Researcher: A glutamine on one of the target's helices sits amid several antibody loops. The target is an Smr domain-containing protein from Acidobacteriota: MSLTIKTVNLKSDMPSVEEALQRLARELAIARKENVTLLKIIHGYGSTGAGGDIRIAVQRRLHDQIQEGQVRGCIFGENWSKTDDTTWRLLQAHSELKSDPHLGRRNQGITVVLL

The starting antibody Fv is: VH: EVQLVESGGGLVQPGGSLRLSCAASGFDFSGYARHWVRQAPGKGLEWVASIYPRRGRTYYADSVKGRFTISADTSKNTAYLQMNSLRAEDTAVYYCARLDASKFIPYLLYWGQGTLVTVSS VL: DIQMTQSPSSLSASVGDRVTITCRASQSINSFEAWYQQKPGKAPKLLIYSDFFLNSGVPSRFSGSRSGTDFTLTISSLQPEDFATYYCQQREGGLFTFGQGTKVEIK

Predicted structure:
Amino acid sequence: MSLTIKTVNLKSDMPSVEEALQRLARELAIARKENVTLLKIIHGYGSTGAGGDIRIAVQRRLHDQIQEGQVRGCIFGENWSKTDDTTWRLLQAHSELKSDPHLGRRNQGITVVLL
Amino acid sequence: EVQLVESGGGLVQPGGSLRLSCAASGFDFSGYARHWVRQAPGKGLEWVASIYPRRGRTYYADSVKGRFTISADTSKNTAYLQMNSLRAEDTAVYYCARLDASKFIPYLLYWGQGTLVTVSS
Amino acid sequence: DIQMTQSPSSLSASVGDRVTITCRASQSINSFEAWYQQKPGKAPKLLIYSDFFLNSGVPSRFSGSRSGTDFTLTISSLQPEDFATYYCQQREGGLFTFGQGTKVEIK
């Protein structure tokens, strides 16, 4: 099975937390309709309260989505590396991911969502 | 160490009621879902009900809708299954289960030991 | 409403055999699949989730695959501890559906 990968930016245009969550909901729906299998979400991790608040809210919402069976899993950007078991298994199954520019960067501003 | 302990099973007559409890121990599970799965003697697994406390959602199998109610007391890390209008076909071992939210696994990873409900005259 | 048809209902096999168990979902949709093992008197254990991820501690002789609505559990070389009942499970949002189970017995 081939991967379909998409990247979306929830931080663009300086949204409120609620606007970012609404954007997340829309992008998840679009990604499912487009048969995206791996959705990379840029949410930031902020030196400001707004950036950090978006990260916390998005990750909590993704946790709820996993609990409710809407998302298969997620990998926080700091764990998007060969040393993470889930990431490692994805790289073994889908070698094209080895060229992903976020791999191994420990970027706390992203979350990788498995759909 | 995370554990789930079911209680409240027993013998009850058809038409009766029973309340099962699923107590979780370890750390705070207030936002975590709970699921009930039952298994009639010698039969397969049947999902019964789920509760998602943070978003206030509940789901039921068609076989129990209108008769069973799942609820949670987040202050006690406990979920409940209120079973009304019990029938012989509700006889089963009832398991409480949950996902591993810390590893983001959306499947029933942790299971209790089960509690037996027998519905018989 | 998704229904899961699991086959076979039982099979007999010897240690070292390759064993294949199949589940078919009634609809092709964005569903999440898992496989569980259950031994008598015990709660089920999660083996495989999300098509191919092995749960922690599950031996590499277990593998899962998907082709459309068909889901397969394979044990590449059956071991004595693998004699058990296996259930597929499909999940759509908040709804869970189990297959009927496959009992794997020693020949």
């Amino acid at each position: 099975m081939s991967l379909t990968i998409k990247t979306v930016n929830l931080k663009s245009d300086m949204p409120s937390v609620e606007e970012a969550l609404q954007r997340l909901a829309r992008e998840l729906a679009i990604a499912r309709k487009e048969n995206v299998t791996l959705l990379k979400i840029i949410h930031g991790y902020g030196s400001t309260g707004a950036g950090g608040d978006i990260r916390i809210a998005v990750q909590r919402r993704l946790h709820d989505q996993i609990q409710e069976g809407q998302v298969r899993g997620c990998i926080f950007g700091e764990n998007w590396s060969k040393t993470d078991d889930t990431t490692w298994r994805l790289l073994q199954a889908h070698s094209e991911l080895k060229s992903d520019p976020h791999l191994g960067r420990r970027n706390q501003g992203i979350t990788v969502v498995l759909l | 160490e995370v554990q789930l302990v079911e209680s409240g099973g027993g013998l009850v007559q058809p038409g009766g009621s029973l309340r099962l409890s699923c107590a979780a121990s370890g750390f705070d599970f207030s936002g975590y879902a709970r699921h009930w799965v039952r298994q009639a003697p010698g039969k397969g697994l049947e999902w019964v009900a789920s509760i998602y406390p943070r978003r206030g959602r509940t789901y039921y199998a068609d076989s129990v809708k209108g008769r069973f109610t799942i609820s949670a007391d987040t202050s006690k890390n406990t979920a409940y299954l209120q079973m009304n209008s019990l029938r012989a076909e509700d006889t089963a071992v009832y398991y409480c289960a949950r996902l591993d939210a810390s590893k983001f696994i959306p499947y029933l990873l942790y299971w209790g030991q089960g509690t037996l409900v027998t519905v018989s005259s | 409403d998704i229904q899961m048809t699991q086959s076979p209902s039982s099979l007999s096999a010897s240690v070292g055999d390759r064993v294949t168990i199949t589940c078919r979902a009634s609809q092709s949709i964005n569903s999440f699949e898992a496989w569980y093992q259950q031994k008598p008197g015990k709660a089920p254990k999660l083996l495989i989730y999300s098509d191919f991820f092995l749960n922690s501690g599950v031996p590499s002789r277990f593998s899962g695959s998907r082709s459309g609505t068909d889901f397969t559990l394979t044990i590449s070389s059956l071991q004595p501890e693998d004699f058990a009942t296996y259930y597929c499970q499909q999940r759509e949002g908040g709804l869970f559906t189990f297959g009927q189970g496959t009992k794997v017995e020693i020949k």

Modeller: That glutamine is Q67. Binder residues carry H: or L: for heavy or light chain, target residues have no prefix, and numbering is sequential along each chain. All structures and binding effects here are computed, not measured.

Researcher: What does H:F104N do in CDR-H3?

Modeller: This mutant is expected to be a stronger binder. Phenylalanine lies against H63, I66, G73, C74 and F76. Asparagine keeps G73 and hydrogen-bonds to the C74 backbone, suggesting that this strand suits a polar partner. It becomes the incumbent, the design that subsequent edits build on.

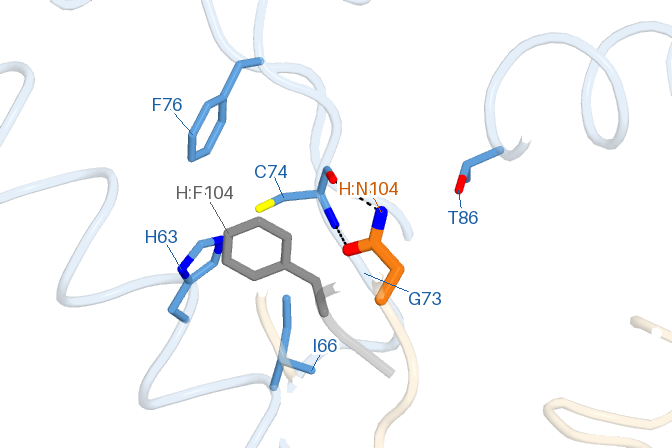
H:F104N near H63, G73 and C74, with the old side chain gray, the new one orange and target residues blue. Throughout, dashed lines are the polar contacts of just the one model drawn; the text goes by what most predictions agree on, which may be fewer bonds.

Researcher: And H:S102E with L:F32R?

Modeller: The pair is expected to help, and both carry forward. H:102 only grazes H63 either way. In CDR-L1, arginine keeps phenylalanine's contact with R72 and adds M1, but brings like charges together. The contacts don't clearly explain the gain.

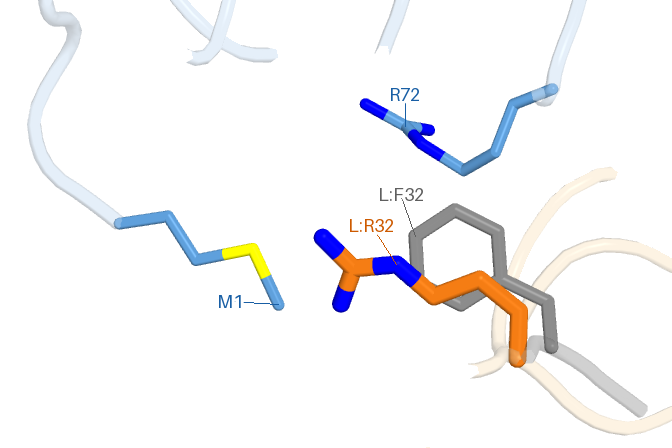
L:F32R with target M1 and R72.

Researcher: What about H:G31D with L:F53W?

Modeller: A stronger binder is expected, making this the incumbent. H:31 still just brushes Q67. In CDR-L2, the larger tryptophan covers T86 as well as R89. Meanwhile L:R32 leaves R72, which forms a salt bridge with L:D51. Either edit could be responsible.

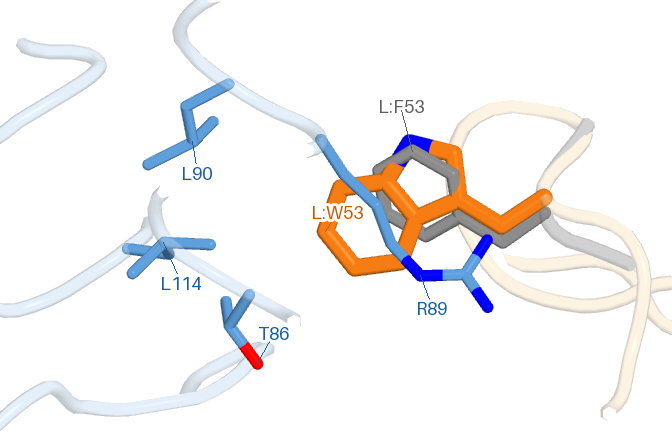
L:F53W with target T86 and R89.

Researcher: How does H:A33E fare in CDR-H1?

Modeller: It is expected to hurt badly. Alanine's backbone hydrogen bond to Q67 gives way to simple packing, and the H:N104 bond to T86 and L:G94 bond to E68 disappear. A long, charged side chain probably fits poorly here. Alanine stays.

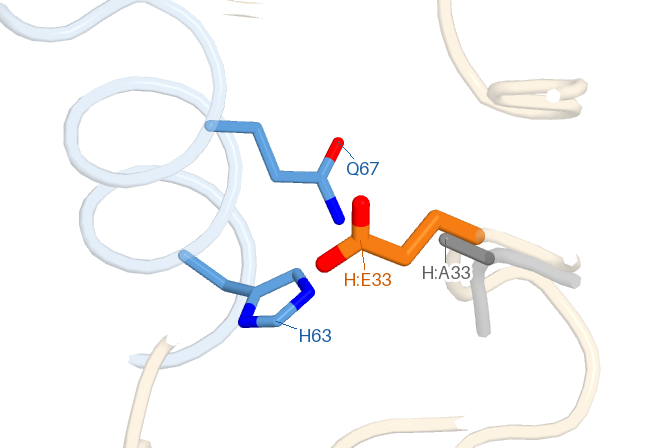
H:A33E near H63 and Q67, with the old binder laid onto the new pose.

Researcher: Take H:Y32I with L:Y49L.

Modeller: That mutant is expected to be a much weaker binder. Isoleucine hardly reaches Q67, where tyrosine rests, and leucine loses the framework tyrosine's faint contact with R89. The rings may support the interface, and both are retained.

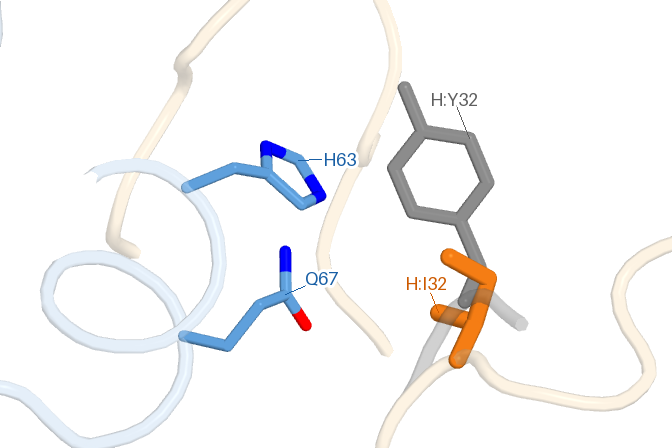
H:Y32I with target H63 and Q67.

Researcher: What happens with H:R54Y and H:R57K in CDR-H2?

Modeller: Predicted binding is essentially unchanged. Tyrosine gives up the D64 salt bridge but hydrogen-bonds to R61 and avoids arginine's like-charge approach to R60. Lysine loses the E68 salt bridge. Gains and losses may cancel, and the incumbent stands.

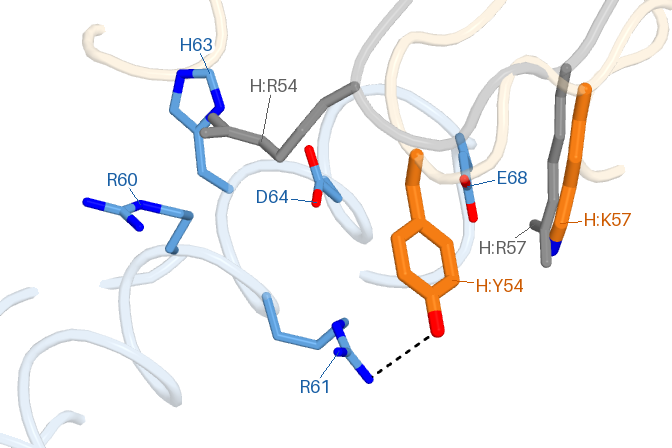
H:R54Y and H:R57K near R60, R61, D64 and E68.

Researcher: And L:Y49T alone?

Modeller: Expect it to hurt. Tyrosine only skims R89, yet with threonine that contact goes, along with the L:L54 backbone bond to R89. The ring may position CDR-L2, so it stays.

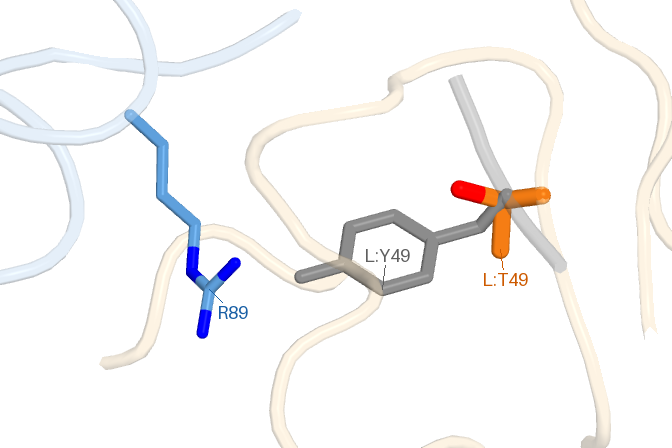
L:Y49T with target R89.

Researcher: What does L:W53N do?

Modeller: A weaker binder is expected. Asparagine keeps R89 but loses T86, and the L:D51 salt bridge to R72 breaks. This single edit supports keeping tryptophan, probably for its broad surface against the helix.

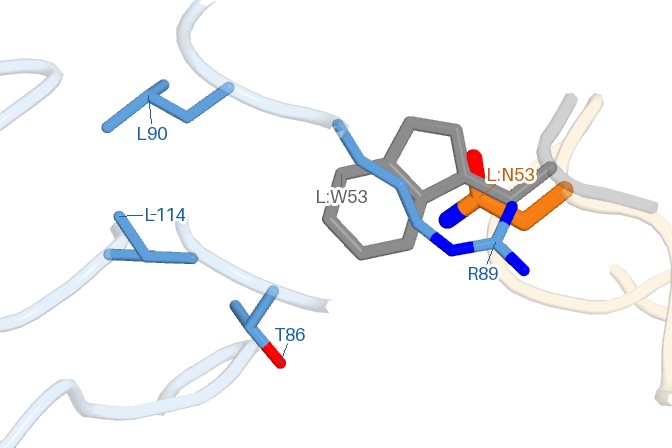
L:W53N with target T86 and R89.

Researcher: How about H:A33G with L:G94D?

Modeller: Together they are expected to hurt, so neither is kept. Glycine preserves the backbone bond to Q67, but aspartate in CDR-L3 loses the backbone-to-backbone bond with E68. An acid beside that glutamate may be unwelcome, though the two effects can't be separated.

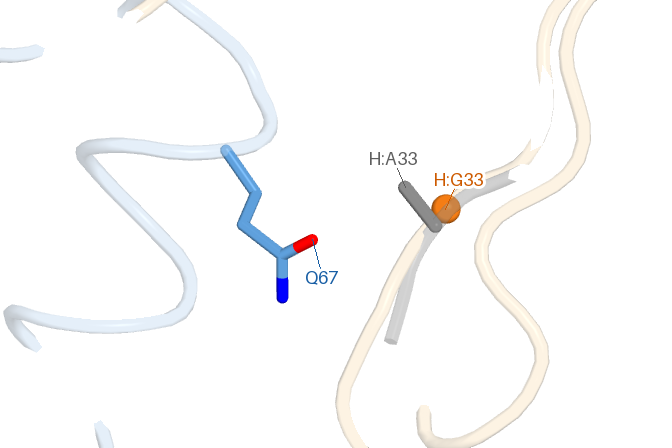
H:A33G with target Q67.

Researcher: And H:E102T with L:R32F?

Modeller: This mutant is expected to be a weaker binder than the incumbent, which stays. H:102 remains marginal at H63. Phenylalanine rests on G69, V71 and R72 but cannot make the hydrogen bond that arginine now gives the G69 backbone. That loss may matter.

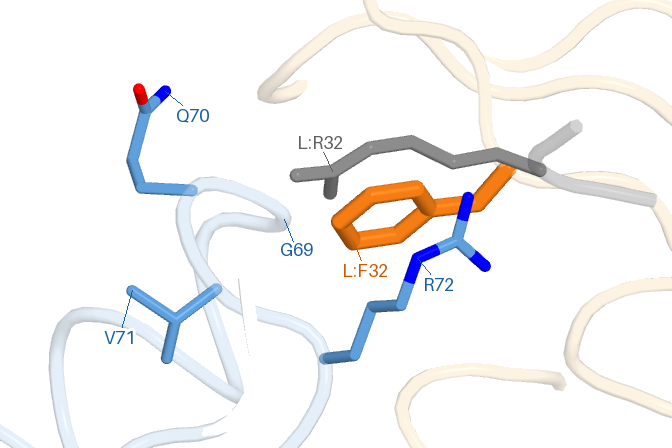
L:R32F with target G69, V71 and R72.

Researcher: What follows from L:S50K with L:W53F?

Modeller: These edits are expected to hurt and are dropped. Lysine packs against R72 and bonds to its backbone, where serine hardly makes contact, but it also adds positive charge there. Phenylalanine loses T86, as asparagine does.

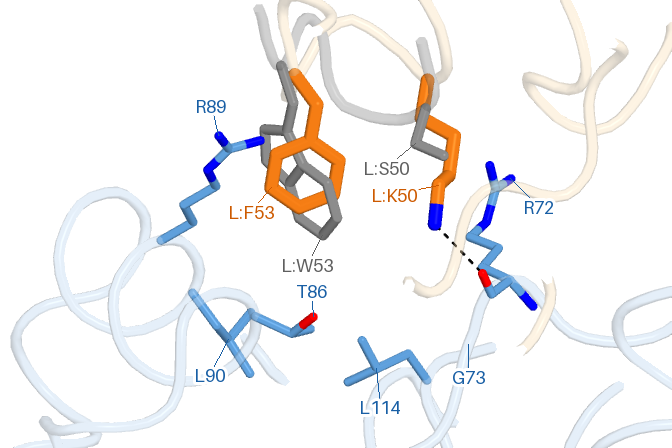
L:S50K and L:W53F near R72, T86 and R89.

Researcher: Consider H:Y52R with L:R91K.

Modeller: A far weaker binder is expected, and the incumbent holds. There, H:Y52 lies across Q67 and E68, while L:R91 bonds to both their backbones and rests on G69. The mutant has no reliable predicted placement, so its contacts are unknown.

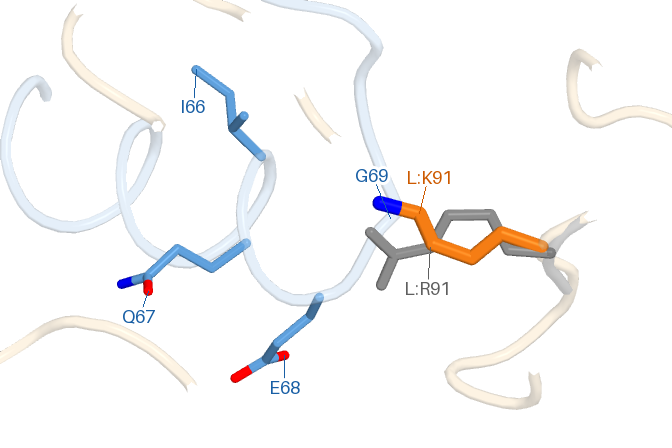
L:R91K near Q67, E68 and G69, with the mutant laid onto the earlier design's pose.

Researcher: What about L:S50R?

Modeller: It is expected to hurt, so serine stays. Arginine finds no lasting target contact, and L:R32 ends up near R72, as it does in the lysine mutant. Extra positive charge seems ill suited to this patch.

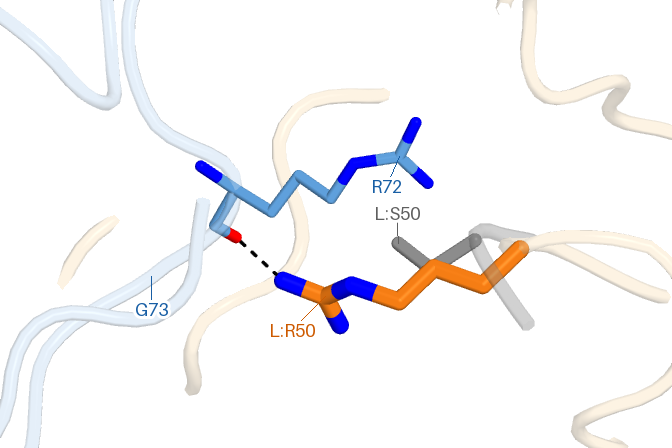
L:S50R with target R72 and G73.

Researcher: And L:R91T in CDR-L3?

Modeller: Threonine is expected to make a much weaker binder and is not kept. Arginine's bonds to the Q67 and E68 backbones vanish, as does its G69 contact. Threonine is probably too short to reach the end of that helix.

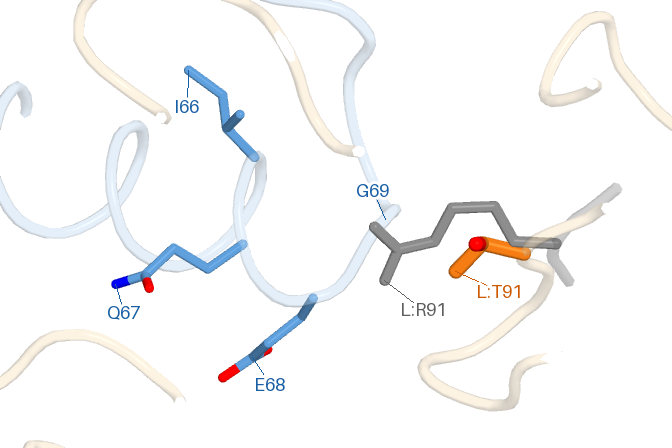
L:R91T with target Q67, E68 and G69.

Researcher: Which design comes out best overall?

Modeller: The incumbent, carrying H:G31D, H:S102E, H:F104N, L:F32R and L:F53W. It is expected to be a far stronger binder than the start, and its interface is confidently predicted. Its sequence is: VH: EVQLVESGGGLVQPGGSLRLSCAASGFDFSDYARHWVRQAPGKGLEWVASIYPRRGRTYYADSVKGRFTISADTSKNTAYLQMNSLRAEDTAVYYCARLDAEKNIPYLLYWGQGTLVTVSS VL: DIQMTQSPSSLSASVGDRVTITCRASQSINSREAWYQQKPGKAPKLLIYSDFWLNSGVPSRFSGSRSGTDFTLTISSLQPEDFATYYCQQREGGLFTFGQGTKVEIK

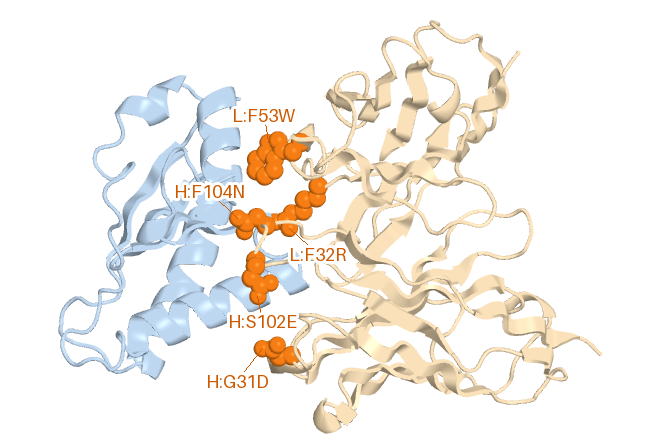
The whole final complex, with the target pale blue, the binder pale orange and side chains that differ from the start as orange spheres.

Researcher: So what does this target want from a binder?

Modeller: The predictions favor hydrogen bonds to its backbone: from arginine at L:91 to Q67 and E68, and from asparagine at H:104 to C74. They also favor alanine at H:33 beside Q67, tryptophan at L:53 over T86 and R89, and tyrosine at L:49.

Support for tyrosines at H:32 and H:52, arginine at L:32 and glycine at L:94 comes only from paired edits. The CDR-H2 arginines meet D64 and E68, though H:54 and H:57 tolerate a joint replacement.

The predictions argue against shortening L:91, shrinking L:49 or L:53, placing glutamate at H:33, or adding positive charge at L:50 near R72.